# Antibody replacements against Cys-tRNA(Pro)/Cys-tRNA(Cys) deacylase

Target deacylase: MLRKHQVSFEEHPYPYEEHGGTSVSARELGVPEHAVVKTLVMQDEAARPMIVLMHGDCKVSTKNLARSIGCKSVEPCKPEVAQRHSGYLIGGTSPFSTRKAMPVYVEQSILDLPRIYINGGRRGFLVSLAPQVLIDLLKAKPVQCALQD

Starting antibody Fv: VH: DVQLQESGPSLVKPSQTLSLTCSVTGDSITRSSWSWIRKFPGNRLEYMGYVDDRGGAFYNPSLKSRISITRDTSKNQYYLDLNSVTTEDTATYYCANLNRGYWGQGTLVTVSA VL: DIVLTQSPATLSVTPGNSVSLSCRASQSIGYNLHWYQQKSHESPRLLIKFASFLASGIPSRFSGSGSGTDFTLSINSVETEDFGMYFCQQRSLGNTTFGGGTKLEIK

This is the structural model for those sequences.
């Protein structure tokens, strides 16, 4: 998807650790965890899936997210459901080229960063790019739903 | 807090190179992208270009043959060079971090014989 | 290039009243629209980022809306300090452009 749309990006392989999360990739790449973006597959009250992009060191306010998108509630998908919707293994979930097209929401403060690090579609593999790509390529809708920032 | 301050000549002759410095305090220029913008008489703003967190530069195509944006990380400064100026380059020049919304105070540069 | 057309060019308002300023893009820019205020002899000040999100330190009387090609900056109960120029800006992949501005003046 990135190469097909002529997007400037850099590839960052790293040693994967099971259950290590974004703190491990931030450590291995020598970047702030705040600039590492986690790709969360979530669902509304009708089990309609969505992608939520969040800082590695922040949590999602499900209350604020639900209010922003106009649904009753949101919750994380179970791992097997998330893999089915995205087409990626847990720990390798990318918002790019997902199996199912899903709405993409991005925490608006991510867009203030000069560069972000986001999964490229497999475990131990990040790409770095300008956050603008999320708006232009994924048509992500900015939301304000970060906790602990 | 982050502060940006433009410095350089206020008067430049036609055909010369306009050279400006932006001094940044409160953050490292290696942690963000840093832009130059100018405002012409009559309130028209023109984006000129930026230098990124890795020192790569990006320029407005309308200026690409005449513009250079560089940096010196040891001084925490970045620079604008605009070659072959004419009176049409008379403007207030701003340095800015557009991602964070920080701007310098601006410096008026007049191009006149 | 993406052209941003701001209207009206000048808007006269009595303090205490509310106003809306328009910015229209020549092609869809999604939510990639930002609003700046510039008072006389001051630097531009970021008001709204990504169409609707208030920048740090900006009063809640400012708000933004829109997506795609049509965007609005609203000021609820204009104060005397709000008079000046207002610019919209877009940053698509490629190039950044500004609108021509709207002057907000006292009536």
């Amino acid at each position: 998807m990135l190469r097909k749309h002529q997007v400037s990006f850099e590839e960052h392989p790293y040693p994967y650790e099971e259950h290590g999360g974004t703190s491990v990739s931030a450590r291995e790449l020598g970047v702030p965890e705040h600039a590492v973006v986690k790709t969360l597959v979530m669902q509304d009250e009708a089990a309609r899936p969505m992608i939520v992009l969040m800082h590695g060191d922040c949590k999602v306010s499900t209350k604020n997210l639900a209010r922003s998108i106009g649904c009753k509630s949101v919750e994380p998908c179970k791992p097997e459901v998330a893999q089915r919707h995205s087409g990626y293994l847990i720990g390798g979930t990318s918002p790019f080229s997902t199996r199912k097209a899903m709405p993409v929401y991005v925490e608006q403060s991510i867009l203030d960063l000069p560069r972000i690090y986001i999964n490229g579609g497999r475990r131990g593999f990040l790409v770095s790019l300008a956050p603008q790509v999320l708006i232009d390529l994924l048509k992500a809708k900015p939301v304000q739903c970060a906790l602990q920032d | 807090d982050v502060q940006l301050q433009e410095s350089g000549p206020s008067l430049v002759k036609p055909s010369q190179t306009l050279s400006l410095t932006c001094s940044v305090t409160g953050d490292s220029i290696t942690r963000s992208s840093w832009s130059w913008i100018r405002k012409f008489p009559g309130n028209r703003l023109e984006y000129m270009g930026y230098v990124d967190d890795r020192g790569g530069a990006f320029y407005n195509p309308s200026l690409k043959s005449r513009i250079s944006i560089t940096r010196d990380t040891s001084k925490n400064q970045y620079y604008l060079d605009l070659n072959s100026v004419t009176t049409e380059d008379t403007a207030t020049y701003y340095c800015a971090n557009l991602n964070r919304g920080y701007w310098g105070q601006g410096t008026l540069v007049t191009v006149s014989a | 290039d993406i052209v941003l057309t701001q209207s009206p060019a000048t808007l006269s308002v009595t303090p205490g009243n509310s106003v809306s300023l328009s910015c229209r893009a020549s092609q869809s820019i999604g939510y990639n629209l930002h609003w700046y205020q510039q008072k006389s002899h001051e630097s531009p000040r970021l008001l709204i980022k990504f169409a609707s999100f208030l920048a740090s330190g900006i009063p809640s009387r400012f708000s933004g809306s829109g997506s795609g090609t049509d965007f609005t900056l609203s000021i609820n109960s204009v104060e005397t300090e709000d008079f000046g120029m207002y610019f919209c800006q877009q940053r698509s992949l490629g190039n950044t452009t500004f609108g021509g501005g709207t002057k907000l003046e006292i009536k």

The site spans target residues around S8–E10, Q108–R115, A130–D136 and K141–Q144. Antibody residues are marked heavy or light, all others are the target's, and numbering runs sequentially along each chain. The structures, and whether a replacement raises, lowers or preserves binding, come from computation rather than measurement.

Initially, heavy D53 and R54 form salt bridges with R115 and E10, respectively, and light K49 with D112. Light Y31, F50 and F53 pack around P142, while light CDR3 meets Q132 and D136.

## Trial 1

Q: Is predicted binding preserved with R to Y at light position 91?

A: No, it is reduced. Light R91 hydrogen-bonds to Q132 through its backbone, whereas tyrosine only packs there. The ring may shift the loop out of bonding position.

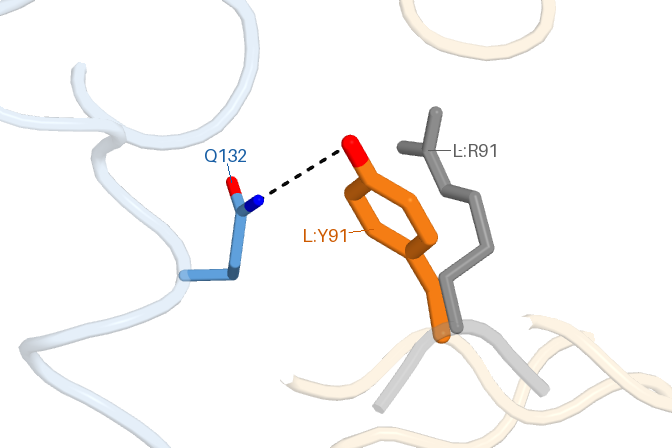
Light R to Y at position 91 beside Q132, with the old side chain gray, the new orange and the target blue. Here and below, any dashes link polar atoms that lie close in one sampled model; the text counts only contacts that most of the models share.

## Trial 2

Q: Is predicted binding worse with N to Y at heavy position 99 and R to F at light 91?

A: Yes, far worse. Heavy N99 grazes D112–P114 and light R91 bonds to Q132, but the variant cannot be placed reliably, leaving the cause unclear.

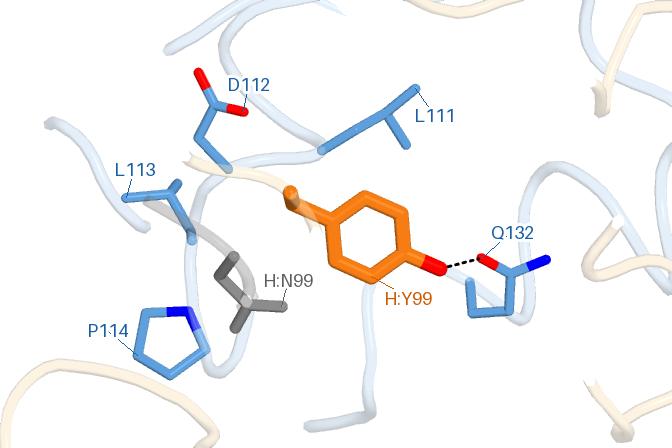
Heavy N to Y at position 99, with target L111–P114 and Q132.

## Trial 3

Q: Is A to H at light position 55 expected to enhance or reduce affinity?

A: Neither. This CDR2 position makes no lasting target contact with either side chain.

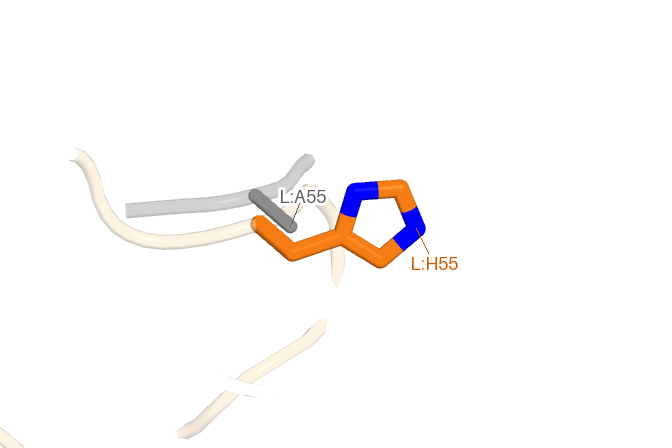
Light A to H at position 55, with no target residue near enough to draw.

## Trial 4

Q: Are three heavy replacements, R to L at position 54, G to K at 56 and N to Q at 99, deleterious to predicted binding?

A: No, they are advantageous and carry forward. Heavy L54 gives up the E10 salt bridge but packs against S8, E10 and R115, removing a positive charge beside R115. Heavy K56 brushes Q6. Heavy Q99, longer than asparagine, hydrogen-bonds to the backbone of L111 and L113. Charge relief and the new bonds may both help.

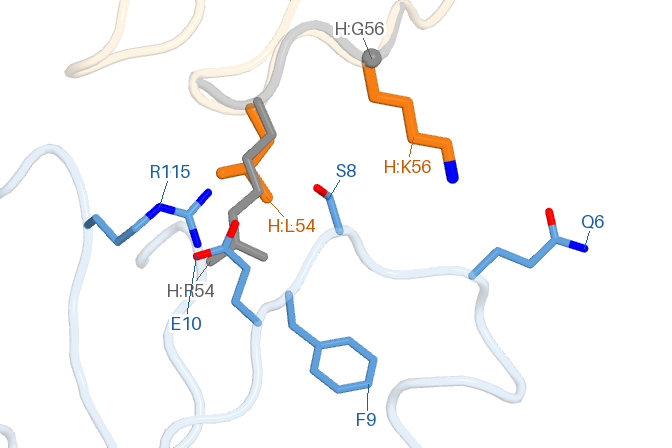
Heavy R to L at position 54 and G to K at 56 near Q6, S8, E10 and R115, with the old binder overlaid on the new pose.

## Trial 5

Q: Does predicted binding survive D to F at heavy position 53?

A: Yes, essentially unchanged. Packing against R115 and L129 replaces the R115 salt bridge and apparently compensates. Aspartate stays.

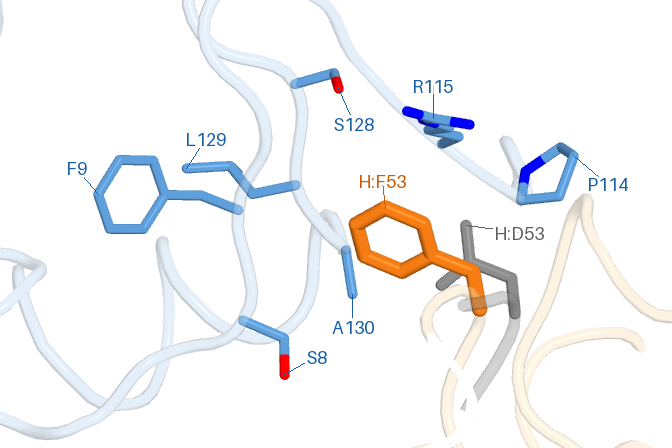
Heavy D to F at position 53, near target R115 and L129.

## Trial 6

Q: Is S to G at heavy position 32 predicted to bind worse than the best design so far?

A: No, better, and it is kept. Both residues only skim P114, but neighboring heavy R31 now packs against that proline. Removing the side chain may let CDR1 settle closer.

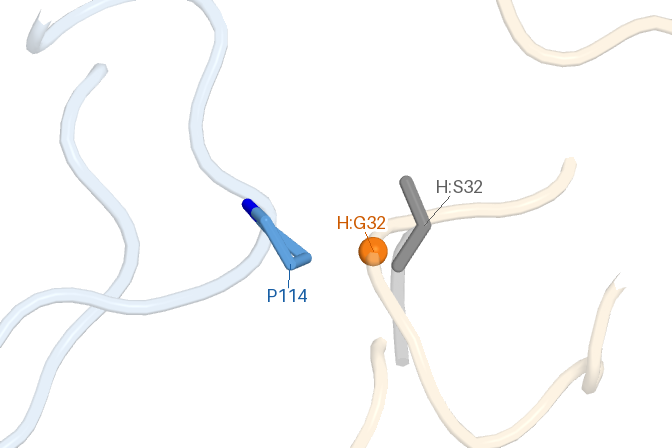
Heavy S to G at position 32, beside target P114.

## Trial 7

Q: Are A to T at heavy position 57, L to D at heavy 98 and A to H at light 55 expected to enhance or reduce affinity?

A: Neither, so none is kept. These positions have no persistent target contact before or after. Heavy K56 gains a hydrogen bond to the Q6 backbone, without evident benefit.

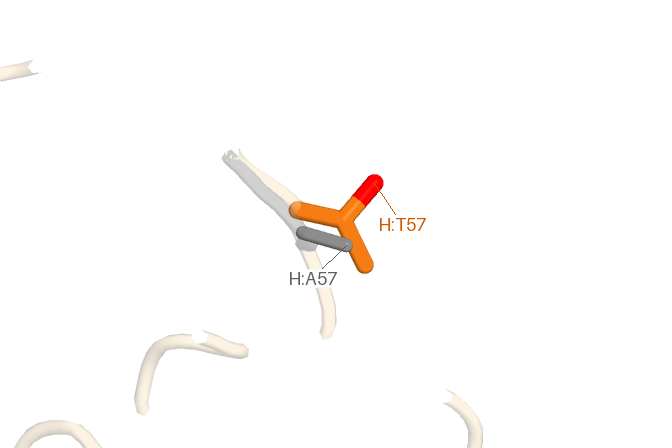
Heavy A to T at position 57, with no target residue in drawing range.

## Trial 8

Q: Is A to T at heavy position 57, alone, deleterious to predicted binding?

A: No, it is neutral. Neither residue engages the target, and alanine remains.

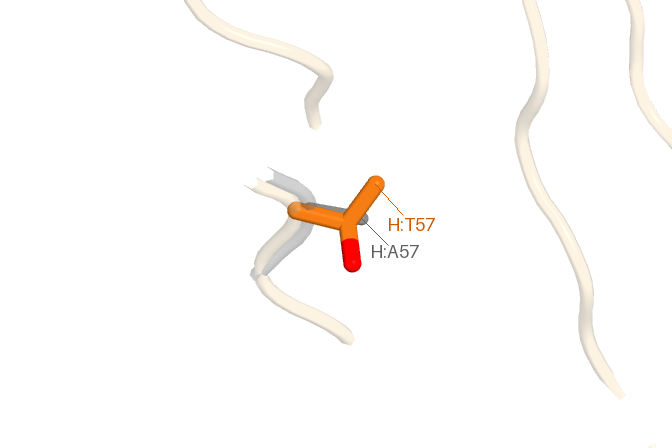
Heavy A to T at position 57, too far from the target for any of it to appear.

## Trial 9

Q: Is predicted binding preserved with heavy G to W at position 32, D to M at 53 and Q to W at 99?

A: No, it falls sharply. Heavy W32 packs on L113 and P114, and heavy M53 trades the salt bridge for packing on R115, L129 and A130. Heavy W99 lies against Q132, abandoning the bonds to L111 and L113, and light R91 loses its Q132 bond. Added bulk seems a poor exchange for these polar contacts, though no single replacement can be blamed.

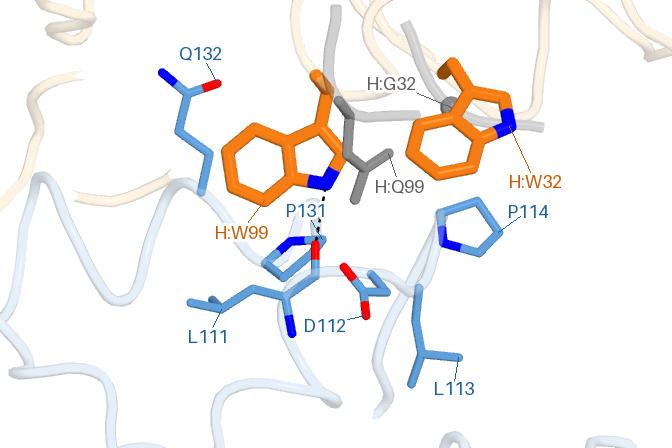
Heavy Q to W at position 99 and G to W at 32, with target L111–P114 and Q132.

## Trial 10

Q: Is predicted binding worse with D to P at heavy position 53, L to F at heavy 54 and L to M at light 93?

A: Yes, worse. Heavy P53 swaps the R115 salt bridge for a backbone hydrogen bond and packs on A130, while heavy F54 spreads onto F9 and L129. Light M93 holds D136 but lacks leucine's packing on Q132 and V133. Light R91 again loses its Q132 bond. The losses may outweigh the wider packing.

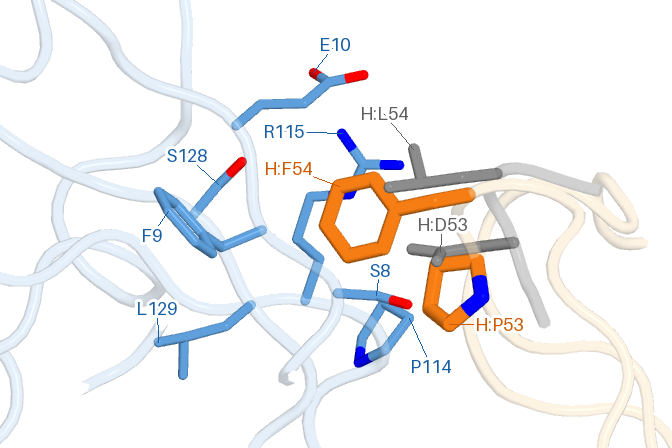
Heavy L to F at position 54 and D to P at 53, near target S8–E10, R115 and L129.

## Trial 11

Q: Is A to H at light position 55 expected to enhance or reduce the affinity of the best design so far?

A: Neither. The position still makes no stable contact, and alanine stays.

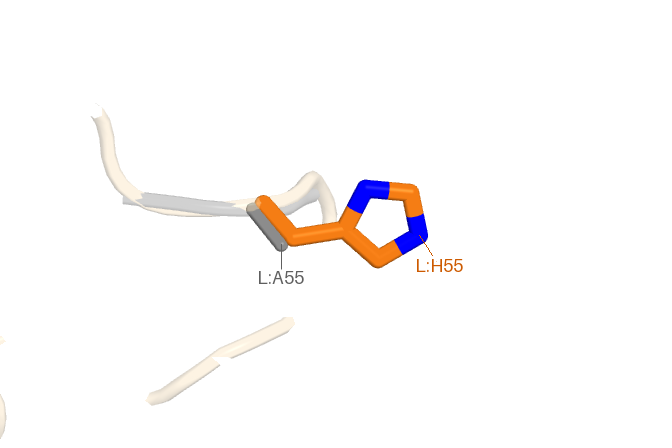
Light A to H at position 55, with no target residue close enough to show.

## Trial 12

Q: Are light S to P at position 92 and G to L at 94 deleterious to predicted binding?

A: No, they are advantageous, and both are kept. Light P92 grazes Q132 as well as D136, and position 94 remains without steady contact. The contacts do not explain the gain; a stiffer CDR3 is one possibility.

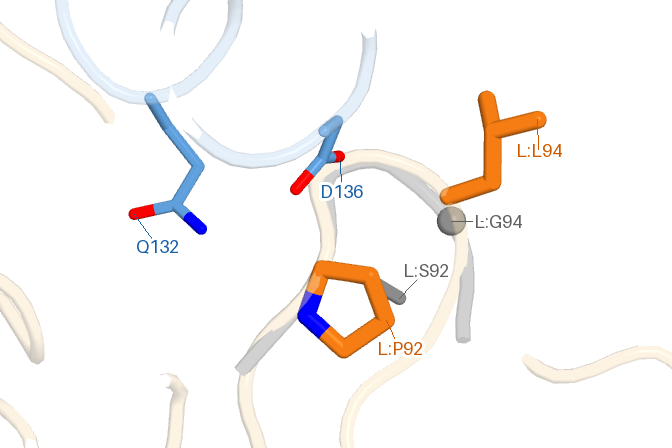
Light S to P at position 92 and G to L at 94, with target Q132 and D136.

## Trial 13

Q: Is predicted binding preserved with R to M at heavy position 31, L to E at heavy 54 and R to S at light 91?

A: No, it is greatly reduced, and no trustworthy pose emerges. The original residues contact P114, the S8/E10/R115 patch and Q132, respectively. Glutamate might repel E10, but the effects cannot be separated.

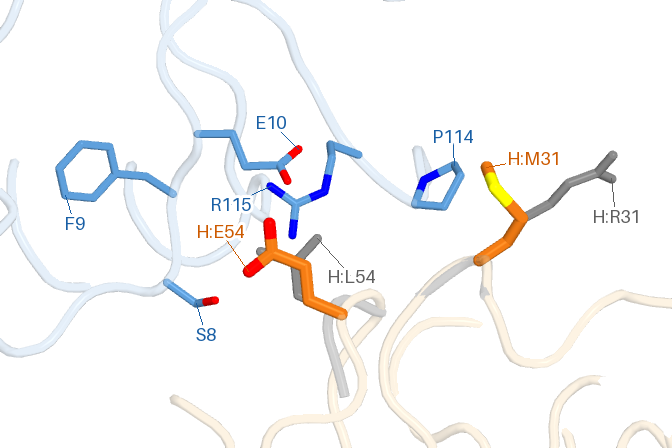
Heavy L to E at position 54 and R to M at 31 near E10, P114 and R115, with the variant overlaid on the earlier pose.

## Trial 14

Q: Is predicted binding worse with F to V at heavy position 58, G to Y at light 30 and N to M at light 95?

A: Yes, worse. Light Y30 adds packing on K139, while the other positions have no steady contact before or after. These contacts leave the decline unexplained.

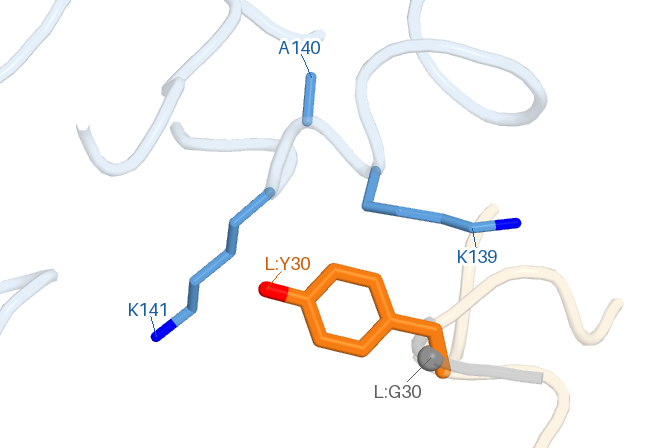
Light G to Y at position 30, beside target K139–K141.

## Trial 15

Q: Are D to N at heavy position 52 and P to S at light 92 expected to enhance or reduce affinity?

A: Neither, and they are not kept. Heavy N52 retains the hydrogen bond to S8, and light S92 grazes Q132 and D136 as proline does. Neither the charge nor the proline appears essential.

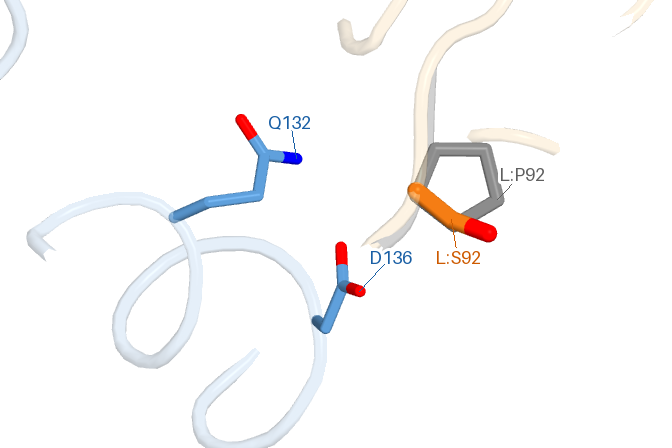
Light P to S at position 92, with target Q132 and D136.

## Trial 16

Q: Is Q to H at heavy position 99 deleterious to predicted binding?

A: Yes, deleterious. Histidine merely brushes L111–L113, losing glutamine's bonds to the target backbone. A flexible amide probably reaches where a ring cannot.

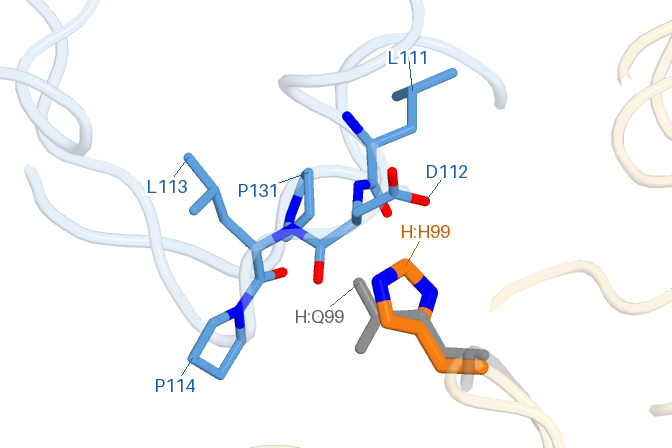
Heavy Q to H at position 99, with target L111–P114 and P131.

## What the target wants

The overall best design, from trial 12, carries heavy G32, L54, K56 and Q99 with light P92 and L94. It has a confidently modelled interface and is predicted to bind far better than the start.

Final design: VH: DVQLQESGPSLVKPSQTLSLTCSVTGDSITRGSWSWIRKFPGNRLEYMGYVDDLGKAFYNPSLKSRISITRDTSKNQYYLDLNSVTTEDTATYYCANLQRGYWGQGTLVTVSA VL: DIVLTQSPATLSVTPGNSVSLSCRASQSIGYNLHWYQQKSHESPRLLIKFASFLASGIPSRFSGSGSGTDFTLSINSVETEDFGMYFCQQRPLLNTTFGGGTKLEIK

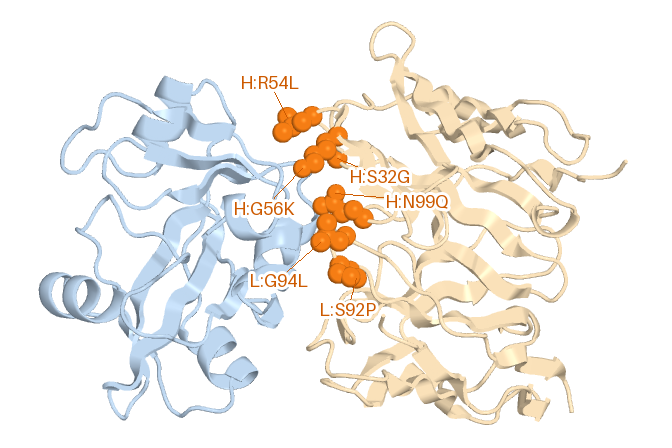
The final complex, target pale blue and binder pale orange, with changed side chains as orange spheres.

The predictions favor glutamine at heavy 99 for the L111/L113 backbone, and glycine at heavy 32 with heavy R31 against P114. Near S8, E10 and R115, they favor a hydrogen-bonding residue at heavy 52, aspartate or phenylalanine at heavy 53, and leucine at heavy 54, though leucine was never introduced alone.

On the light chain, they favor retaining R91 at Q132 and L93 along Q132, V133 and D136, with P92 and L94 helpful as a pair. Light Y31, F50 and F53 supply aromatic packing around P142, light N32 bonds to Q132, and light K49 pairs with D112; these were never varied.

The predictions discourage rings at heavy 99 or light 91, and trading the hydrogen bonds made there for bulk.